# Redesigning a nanobody against the putative HNH nuclease YajD

Target, YajD from Eubacteriales (possibly a single domain): MRIELFDAIKQGDTRKFYKSKEWLAKRSQIKIRDNNECQKCKRRGRYSKATCVHHKKHLKDYPELALTDDNLESLCDPCHNEEHPEKLIKKESSKKFINEERWE

Starting nanobody: QVQLQESGGGLVQAGGSLRLSCAGSGRSISDYFVAWFRQAPGKEREFVSSIYFELDFEVYRDSVKGRFTIARDNAANAVYLQMNSLKPEDTAVYYCAAELASTGTSYWGQGTQVTVSS

Computed backbone of the complex, before any changes:
Amino acid sequence: MRIELFDAIKQGDTRKFYKSKEWLAKRSQIKIRDNNECQKCKRRGRYSKATCVHHKKHLKDYPELALTDDNLESLCDPCHNEEHPEKLIKKESSKKFINEERWE
Amino acid sequence: QVQLQESGGGLVQAGGSLRLSCAGSGRSISDYFVAWFRQAPGKEREFVSSIYFELDFEVYRDSVKGRFTIARDNAANAVYLQMNSLKPEDTAVYYCAAELASTGTSYWGQGTQVTVSS
Repeated sequence: MRIELFDAIKQGDTRKFYKSKEWLAKRSQIKIRDNNECQKCKRRGRYSKATCVHHKKHLKDYPELALTDDNLESLCDPCHNEEHPEKLIKKESSKKFINEERWE
Repeated sequence: QVQLQESGGGLVQAGGSLRLSCAGSGRSISDYFVAWFRQAPGKEREFVSSIYFELDFEVYRDSVKGRFTIARDNAANAVYLQMNSLKPEDTAVYYCAAELASTGTSYWGQGTQVTVSS
């Protein structure tokens, strides 16, 4: 991962990372790997279409794992919300992709 | 929707070359994020290379960098994987896959076998 993206994450500017072509390509790779299926629902024996790609170890705490395949999985909105209950109270304020990672 | 067909696999000696083709039909493949994956018997499917057409951005797994090249041919509606300096560990079924960014829908080809003999 480029040093400028790593530094941006550490400084709290995660929007630069989520707009990067590195992230966009990785996100698409992971969605293909996961067959566009929420992995938490799949483990529970259910089907749900994925709407985002989630960092298992959070981006701000583990920027070195930002593009690590095993740290990434596709989730649907309800499953993603379970991982980030604090964000149900506060909508992201300009971040492109935590809630806006969906493609139209 | 797009349909994907891989071709160009076969048997080759170590150090040799093959060119895989992923031909799209039904839609322009240039609207998609396109990737190659491979799977050897008894192993998990692994990412090999991808091309993001609008960003002109190519990604390679570390073990194939400098040996493999992904390229597009818009006139043929195809993506190619040029594989040089092939090694026995490159032996696998190679799959072409595509994601339509607007829907997030993924499409897979049937796969083509690559066998590299020592």

The site is a helical stretch of the target from Lys21 to Arg33, plus the loop residues Asn35 and Asn36. The nanobody meets it with all three CDR loops and with framework residues Phe37, Phe47 and Trp108. Numbering is sequential along each chain and follows no antibody scheme.

All structures and binding outcomes here come from computation, not measurement. Every replacement is in the nanobody, and the residues it contacts are the target's. Each mutant is built on and compared with the working design, the best so far.

## Ala35→Thr/Phe57→Leu/Ala98→Gly/Ala101→Phe

Phe57 in CDR2 lies against the target's Lys21, Glu22 and Ala25. Ala35 and Ala98 only graze Ile32, and Ala101 has no stable partner. What happens when all four change?

The modelled interaction gets much weaker, and no reliable pose emerges. Losing the ring at 57 may contribute, but no replacement can be singled out.

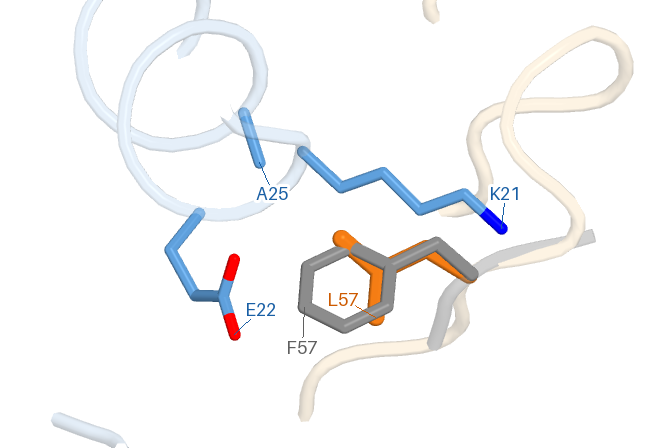
Phe57→Leu near Lys21, Glu22 and Ala25, with the old side chain gray, the new one orange and target residues blue. Only one of the repeated predictions is pictured each time, with dashes for its possible hydrogen bonds; the text follows the consensus of the predictions, so the two can differ.

## Phe57→Tyr

What if the ring against Lys21, Glu22 and Ala25 gains a hydroxyl?

The predicted effect is positive, and Tyr57 joins the working design. Its partners are unchanged, so the contacts leave the gain unexplained, though a more polar ring plausibly suits these charged neighbours.

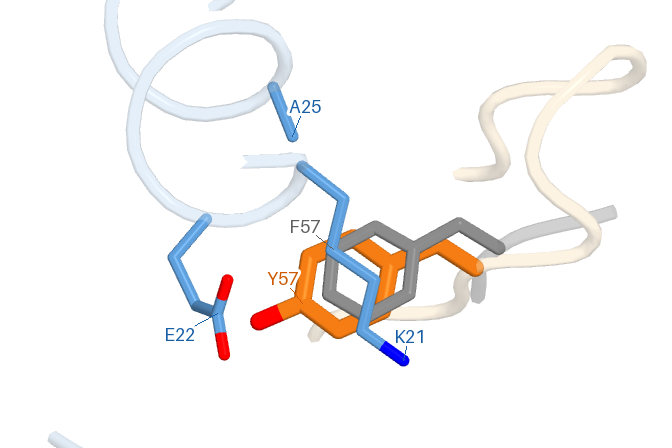
Phe57→Tyr beside Lys21, Glu22 and Ala25.

## Phe33→Tyr/Ala98→Phe

Phe33 in CDR1 covers Ala25, Ser28, Gln29 and Ile32, while Ala98 skims Ile32. How do larger side chains fare?

This mutant is predicted to bind more weakly. Both positions keep their contacts, leaving the cause unclear. The central site may accommodate a hydroxyl poorly, or Phe98 may crowd its own loop.

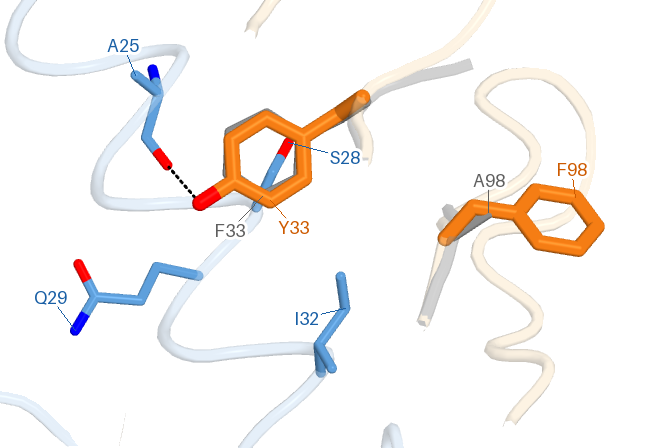
Phe33→Tyr/Ala98→Phe with Ala25, Ser28, Gln29 and Ile32.

## Phe33→Leu/Tyr52→Leu/Leu55→Asp/Ser102→Leu

Besides Phe33 on the helix, this changes Tyr52, which touches Leu24 and Ala25, Leu55, which touches Lys21 and Leu24, and Ser102, which has no regular contact. What follows?

The predicted effect is strongly negative, with no trustworthy pose. Removing two rings while placing a charge near Leu24 probably erodes the nonpolar interface, though the causes are inseparable.

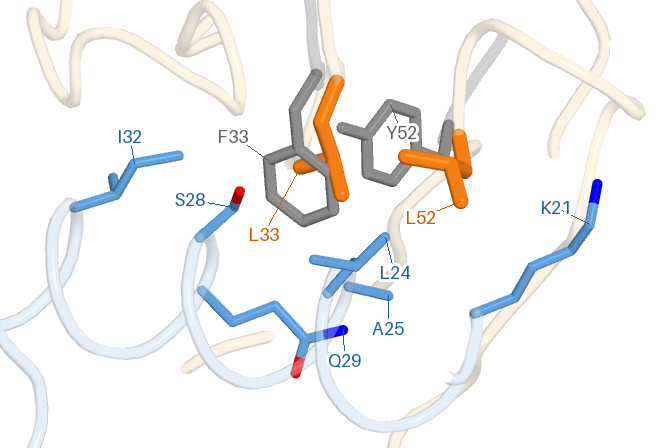
Phe33→Leu/Tyr52→Leu facing Lys21, Leu24, Ala25 and Ile32.

## Tyr52→Glu

Tyr52 rests on the target's Leu24 and Ala25. How does an acid do there?

The modelled interaction gets far weaker, and the nanobody cannot be placed with confidence. Burying a carboxylate against nonpolar side chains likely costs it water without supplying a partner.

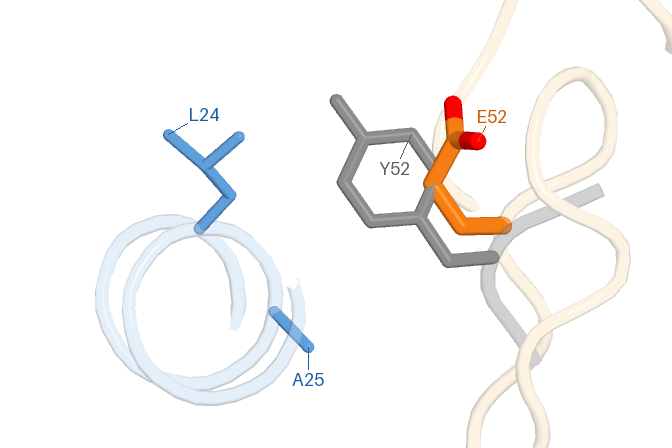
Tyr52→Glu next to Leu24 and Ala25.

## Ala97→Val/Ala101→Leu/Gly104→Asp/Ser106→Gly

In CDR3, Ala97 touches Ile32, Ala101 is free, Gly104 has a backbone hydrogen bond to Asn36, and Ser106 brushes Lys31 and Ile32. What does remodelling this loop do?

The mutant is predicted to bind much more weakly. Val97 keeps Ile32, Leu101 reaches Leu24, and Asp104 forms a salt bridge with Lys31. However, the pose shifts, Gly106 disengages, the Asn36 bond disappears and Leu55 loses Leu24. The new contacts apparently cannot offset that disruption.

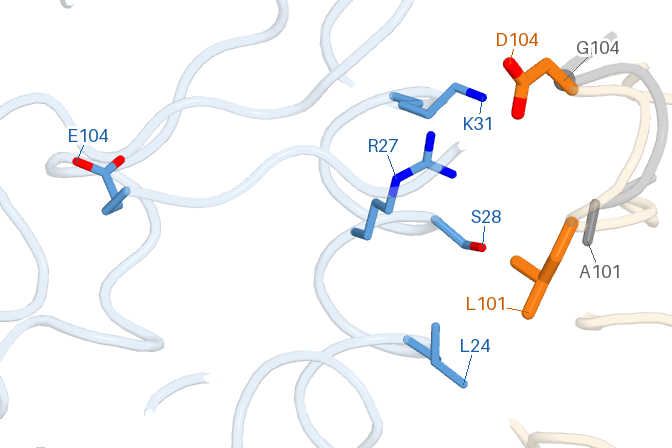
Gly104→Asp/Ala101→Leu near Leu24, Arg27, Ser28 and Lys31.

## Glu99→Ile

Glu99 in CDR3 hydrogen-bonds to Ser28, forms a salt bridge with Lys31 and leans on Ile32. What does a hydrophobic replacement bring?

The predicted effect is sharply negative, and no dependable pose remains. Lys31 presumably loses its countercharge, and isoleucine's branch near the backbone may also fit badly.

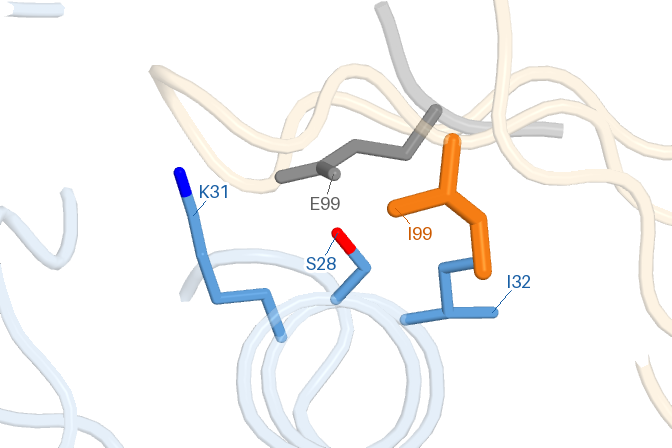
Glu99→Ile, laid onto the earlier design's pose, with Ser28, Lys31 and Ile32.

## Glu99→Leu/Gly104→Asp

Here Glu99, the partner of Ser28 and Lys31, changes together with Gly104, whose backbone binds Asn36. How does the pair perform?

The modelled interaction gets stronger, and both replacements are carried forward. Leu99 lies against Ser28, Lys31 and Ile32. Asp104 takes over the Lys31 salt bridge and keeps the backbone bond, while Ser106 gains hydrogen bonds to Asn36. Moving the charge seems to free position 99 for hydrophobic packing, although leucine may also simply fit better than isoleucine.

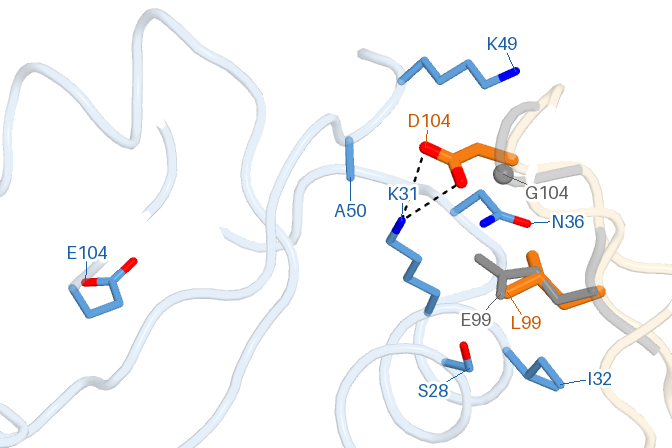
Glu99→Leu/Gly104→Asp among Ser28, Lys31, Ile32 and Asn36.

## Phe33→Ser/Tyr57→Trp/Ala97→Tyr/Ser106→Leu

Phe33 spans the helix, Tyr57 covers Lys21, Glu22 and Ala25, Ala97 meets Ile32, and Ser106 bonds to Asn36. What comes of resizing them all?

Predicted binding is far weaker, with no credible pose. A cavity at 33 or crowding at 57 or 97 could each be responsible.

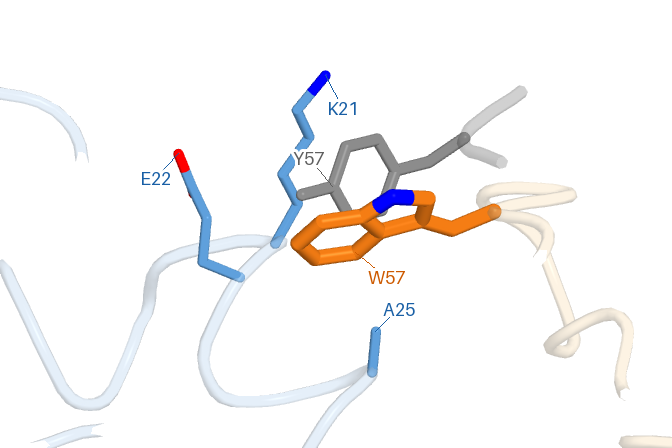
Tyr57→Trp beside Lys21, Glu22 and Ala25.

## Ala101→Arg

Ala101 makes no lasting contact with the target. Does a long, charged side chain matter here?

The predicted effect is neutral, and the working design stays. Arg101 finds no partner either, suggesting that it faces solvent. Elsewhere, Asp104 gains a salt bridge to Arg27, while Ser106 gains contact with Ile32 and loses its backbone bond to Asn36.

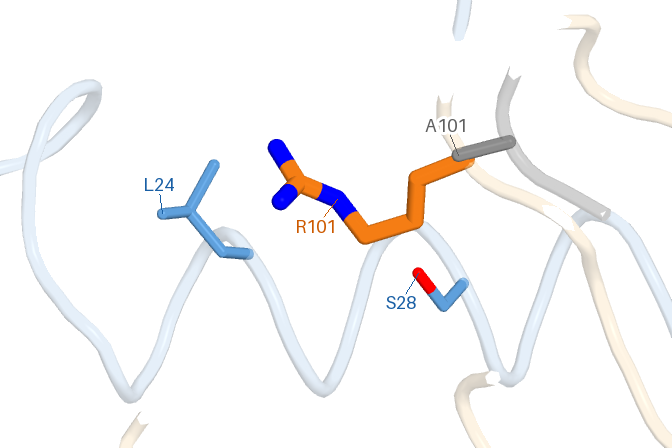
Ala101→Arg near Leu24 and Ser28.

## Tyr52→Leu/Leu55→Tyr/Ala101→Arg/Ser106→Ile

Tyr52 touches Leu24 and Ala25, Leu55 touches Lys21 and Leu24, Ala101 is unengaged, and Ser106 hydrogen-bonds to Asn36. What does this combination yield?

It is predicted to bind more tightly and becomes the working design. Leu52 meets Lys21 and Ala25, Tyr55 covers Lys21 and Leu24, Arg101 grazes Leu24 and Ser28, and Ile106 nestles against Ile32, Asn35 and Asn36. Asp104 adds the Arg27 salt bridge, while Leu99 loses Lys31 and Thr103 loses a backbone bond to the target's Lys49.

Better nonpolar packing is a plausible reason. Arg101 alone is neutral, but the other contributions cannot be separated.

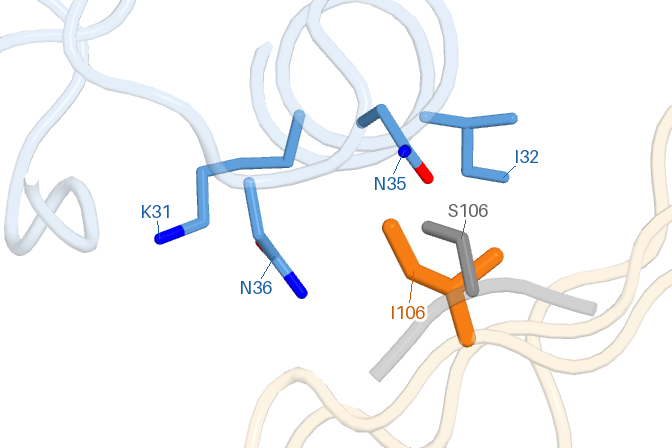
Ser106→Ile with Lys31, Ile32, Asn35 and Asn36.

## Ala97→Ile

Ala97 sits against the target's Ile32. What does extra bulk do?

The modelled interaction is about as strong as before, so Ala97 stays. Ile97 touches only the same residue, which may already be well covered.

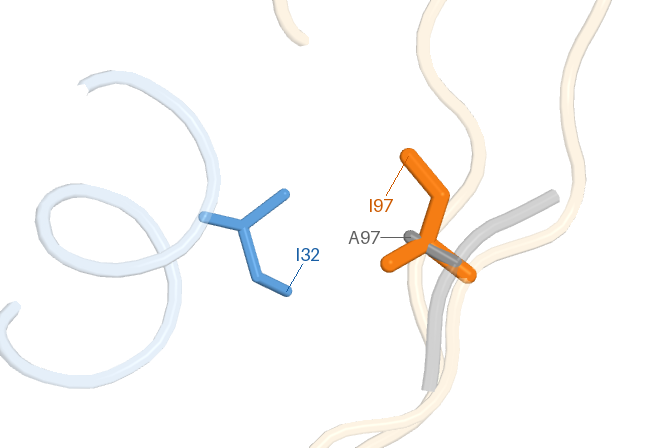
Ala97→Ile against Ile32.

## Tyr57→Thr/Ala97→Pro/Leu99→Tyr/Asp104→Glu

Tyr57 covers Lys21, Glu22 and Ala25, Ala97 touches Ile32, Leu99 touches Ser28 and Ile32, and Asp104 pairs with Arg27 and Lys31. How do these replacements add up?

The predicted effect is negative. Pro97 keeps Ile32, Tyr99 adds a hydrogen bond to Lys31, and Glu104 retains the salt bridges. But Thr57 scarcely reaches Lys21, Leu52 loses Lys21, and Tyr55 loses Leu24. The loosened CDR2 is a likely cause.

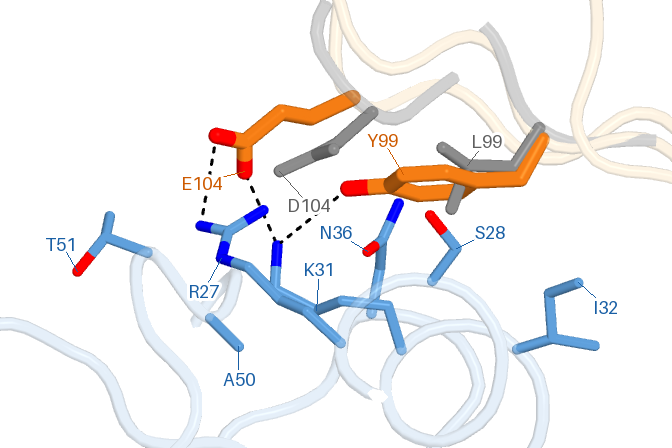
Asp104→Glu/Leu99→Tyr with Arg27, Ser28, Lys31, Ile32 and Asn36.

## Leu52→Tyr/Leu99→Phe/Asp104→Glu/Ile106→Arg

Leu52 contacts Lys21 and Ala25, Leu99 contacts Ser28 and Ile32, Asp104 pairs with Arg27 and Lys31, and Ile106 meets Ile32, Asn35 and Asn36. What if each grows?

The modelled interaction gets much weaker. The pose shifts, leaving Tyr52 with Ala25 alone and Phe99 with Ile32 alone. Glu104 loses the salt bridges, and Arg106 only brushes the asparagines. Since Glu104 keeps those bridges in the previous mutant, bulk or the new positive charge near Lys31 may be displacing the loop.

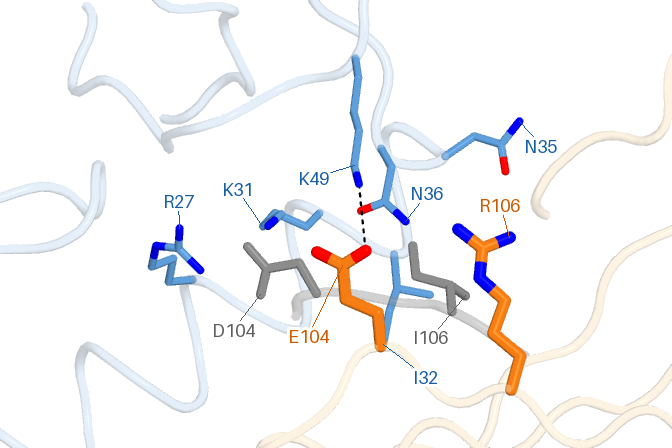
Asp104→Glu/Ile106→Arg near Arg27, Lys31, Ile32, Asn35 and Asn36.

## Ile106→Val

Ile106 lies against Ile32, Asn35 and Asn36. Does one carbon fewer matter?

The mutant is predicted to bind about equally well, and Ile106 stays. Val106 keeps Ile32 and Asn35 but not Asn36. Small adjustments, including a hydrogen bond from Trp108 to Asn35, may compensate.

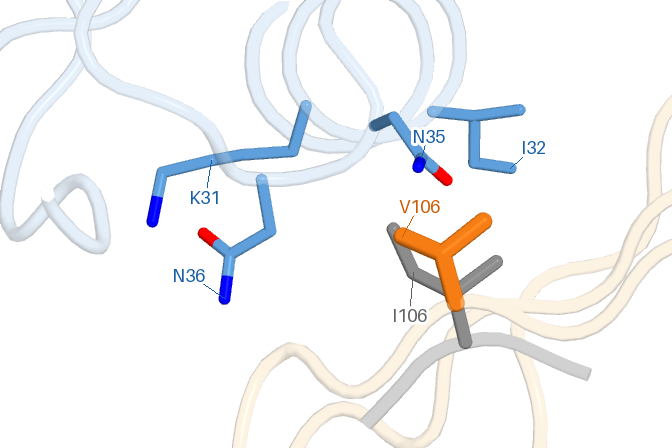
Ile106→Val with Lys31, Ile32, Asn35 and Asn36.

## Phe33→Tyr/Ala97→Met/Leu99→Phe/Arg101→Pro

Phe33, Ala97 and Leu99 all touch Ile32, while Arg101 skims Leu24 and Ser28. What happens with a bulkier cluster and a proline?

The predicted effect is strongly negative. All three larger residues keep Ile32, but Tyr33 loses Gln29, Phe37 loses Arg33, and Pro101 makes only glancing contact. These modest changes hardly explain the drop, though crowding or a constrained CDR3 might.

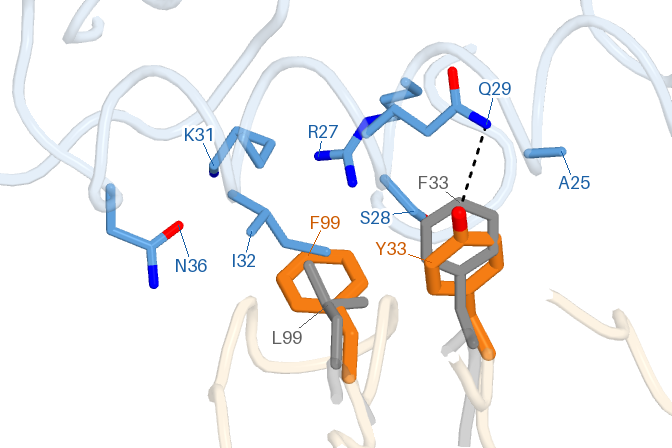
Phe33→Tyr/Leu99→Phe along Ala25, Ser28, Gln29, Lys31 and Ile32.

## Phe33→Met/Ala35→Leu/Tyr55→Leu/Arg101→Ser

Phe33 spans the helix, Ala35 grazes Ile32, Tyr55 covers Lys21 and Leu24, and Arg101 is peripheral. How does this set fare?

The mutant is predicted to bind far more weakly, and its pose is uncertain. Earlier working designs tolerate Leu55 and a small residue at 101, so suspicion falls on the CDR1 replacements.

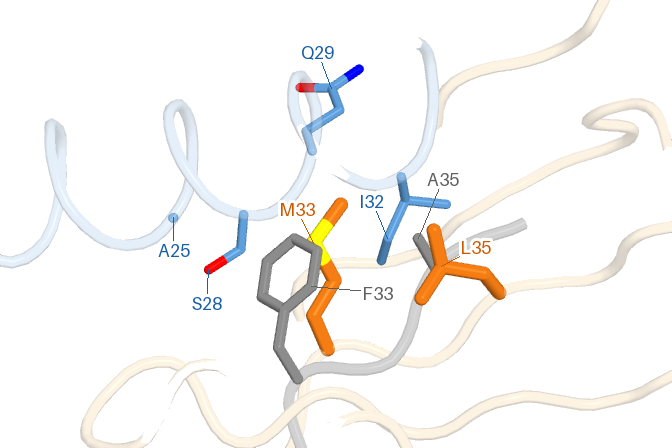
Phe33→Met/Ala35→Leu facing Ala25, Ser28, Gln29 and Ile32.

## Arg101→Ile

Arg101 lightly touches Leu24 and Ser28. What does a nonpolar residue do instead?

The modelled interaction is essentially unchanged, so Arg101 stays. Ile101 and Leu52 gain contact with Leu24 as Tyr55 loses it, which looks like an even exchange.

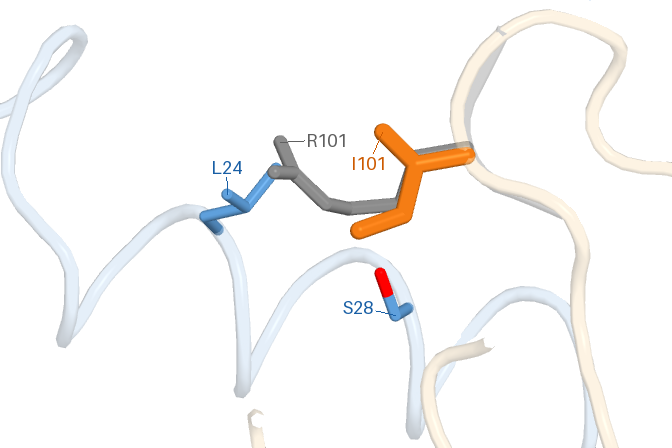
Arg101→Ile near Leu24 and Ser28.

## Ile106→Tyr

What if a ring replaces Ile106 against Ile32, Asn35 and Asn36?

The predicted effect is negligible, and Ile106 is retained. Tyr106 gives up Ile32 but touches both asparagines and hydrogen-bonds to the Asn35 backbone, perhaps balancing the loss.

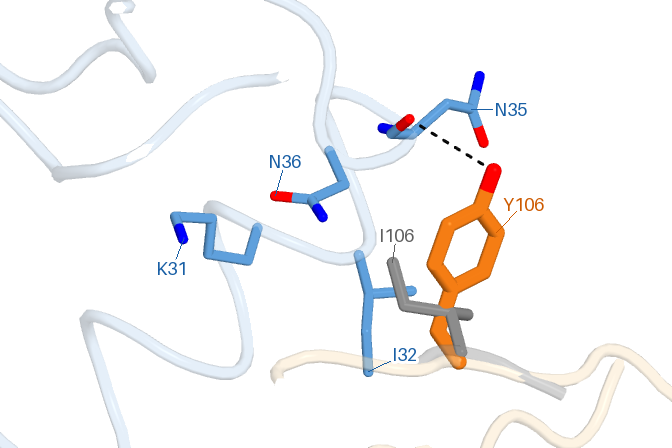
Ile106→Tyr with Lys31, Ile32, Asn35 and Asn36.

## The final design and what YajD wants

The best design carries Tyr52→Leu/Leu55→Tyr/Phe57→Tyr/Glu99→Leu/Ala101→Arg/Gly104→Asp/Ser106→Ile. It is predicted to bind far more tightly than the starting nanobody, with a confidently modelled interface.

Final nanobody: QVQLQESGGGLVQAGGSLRLSCAGSGRSISDYFVAWFRQAPGKEREFVSSILFEYDYEVYRDSVKGRFTIARDNAANAVYLQMNSLKPEDTAVYYCAALLRSTDTIYWGQGTQVTVSS

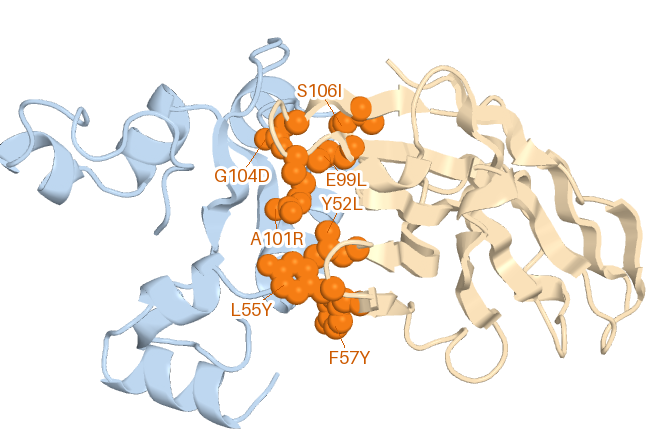
The final complex, with the target pale blue, the nanobody pale orange and side chains that differ from the start as orange spheres.

The predictions favor a nonpolar cluster around the target's Ile32, formed by the nanobody's Phe33, Phe37, Ala97, Leu99, Ile106 and Trp108. Every mutant that replaces Phe33 fares worse, although none changes it alone. Over the target's Lys21 to Ala25, they favor tyrosine at 57, alongside Leu52 and Tyr55.

They also favor an acid facing the target's Lys31, with Asp104 reaching Arg27 too and bonding to Asn36 through its backbone. There is latitude at 97 (alanine or isoleucine), 106 (isoleucine, valine or tyrosine) and the peripheral 101.

The predictions argue against an acid at 52, against leaving Lys31 without a countercharge, and against enlarging several residues around Ile32 at once.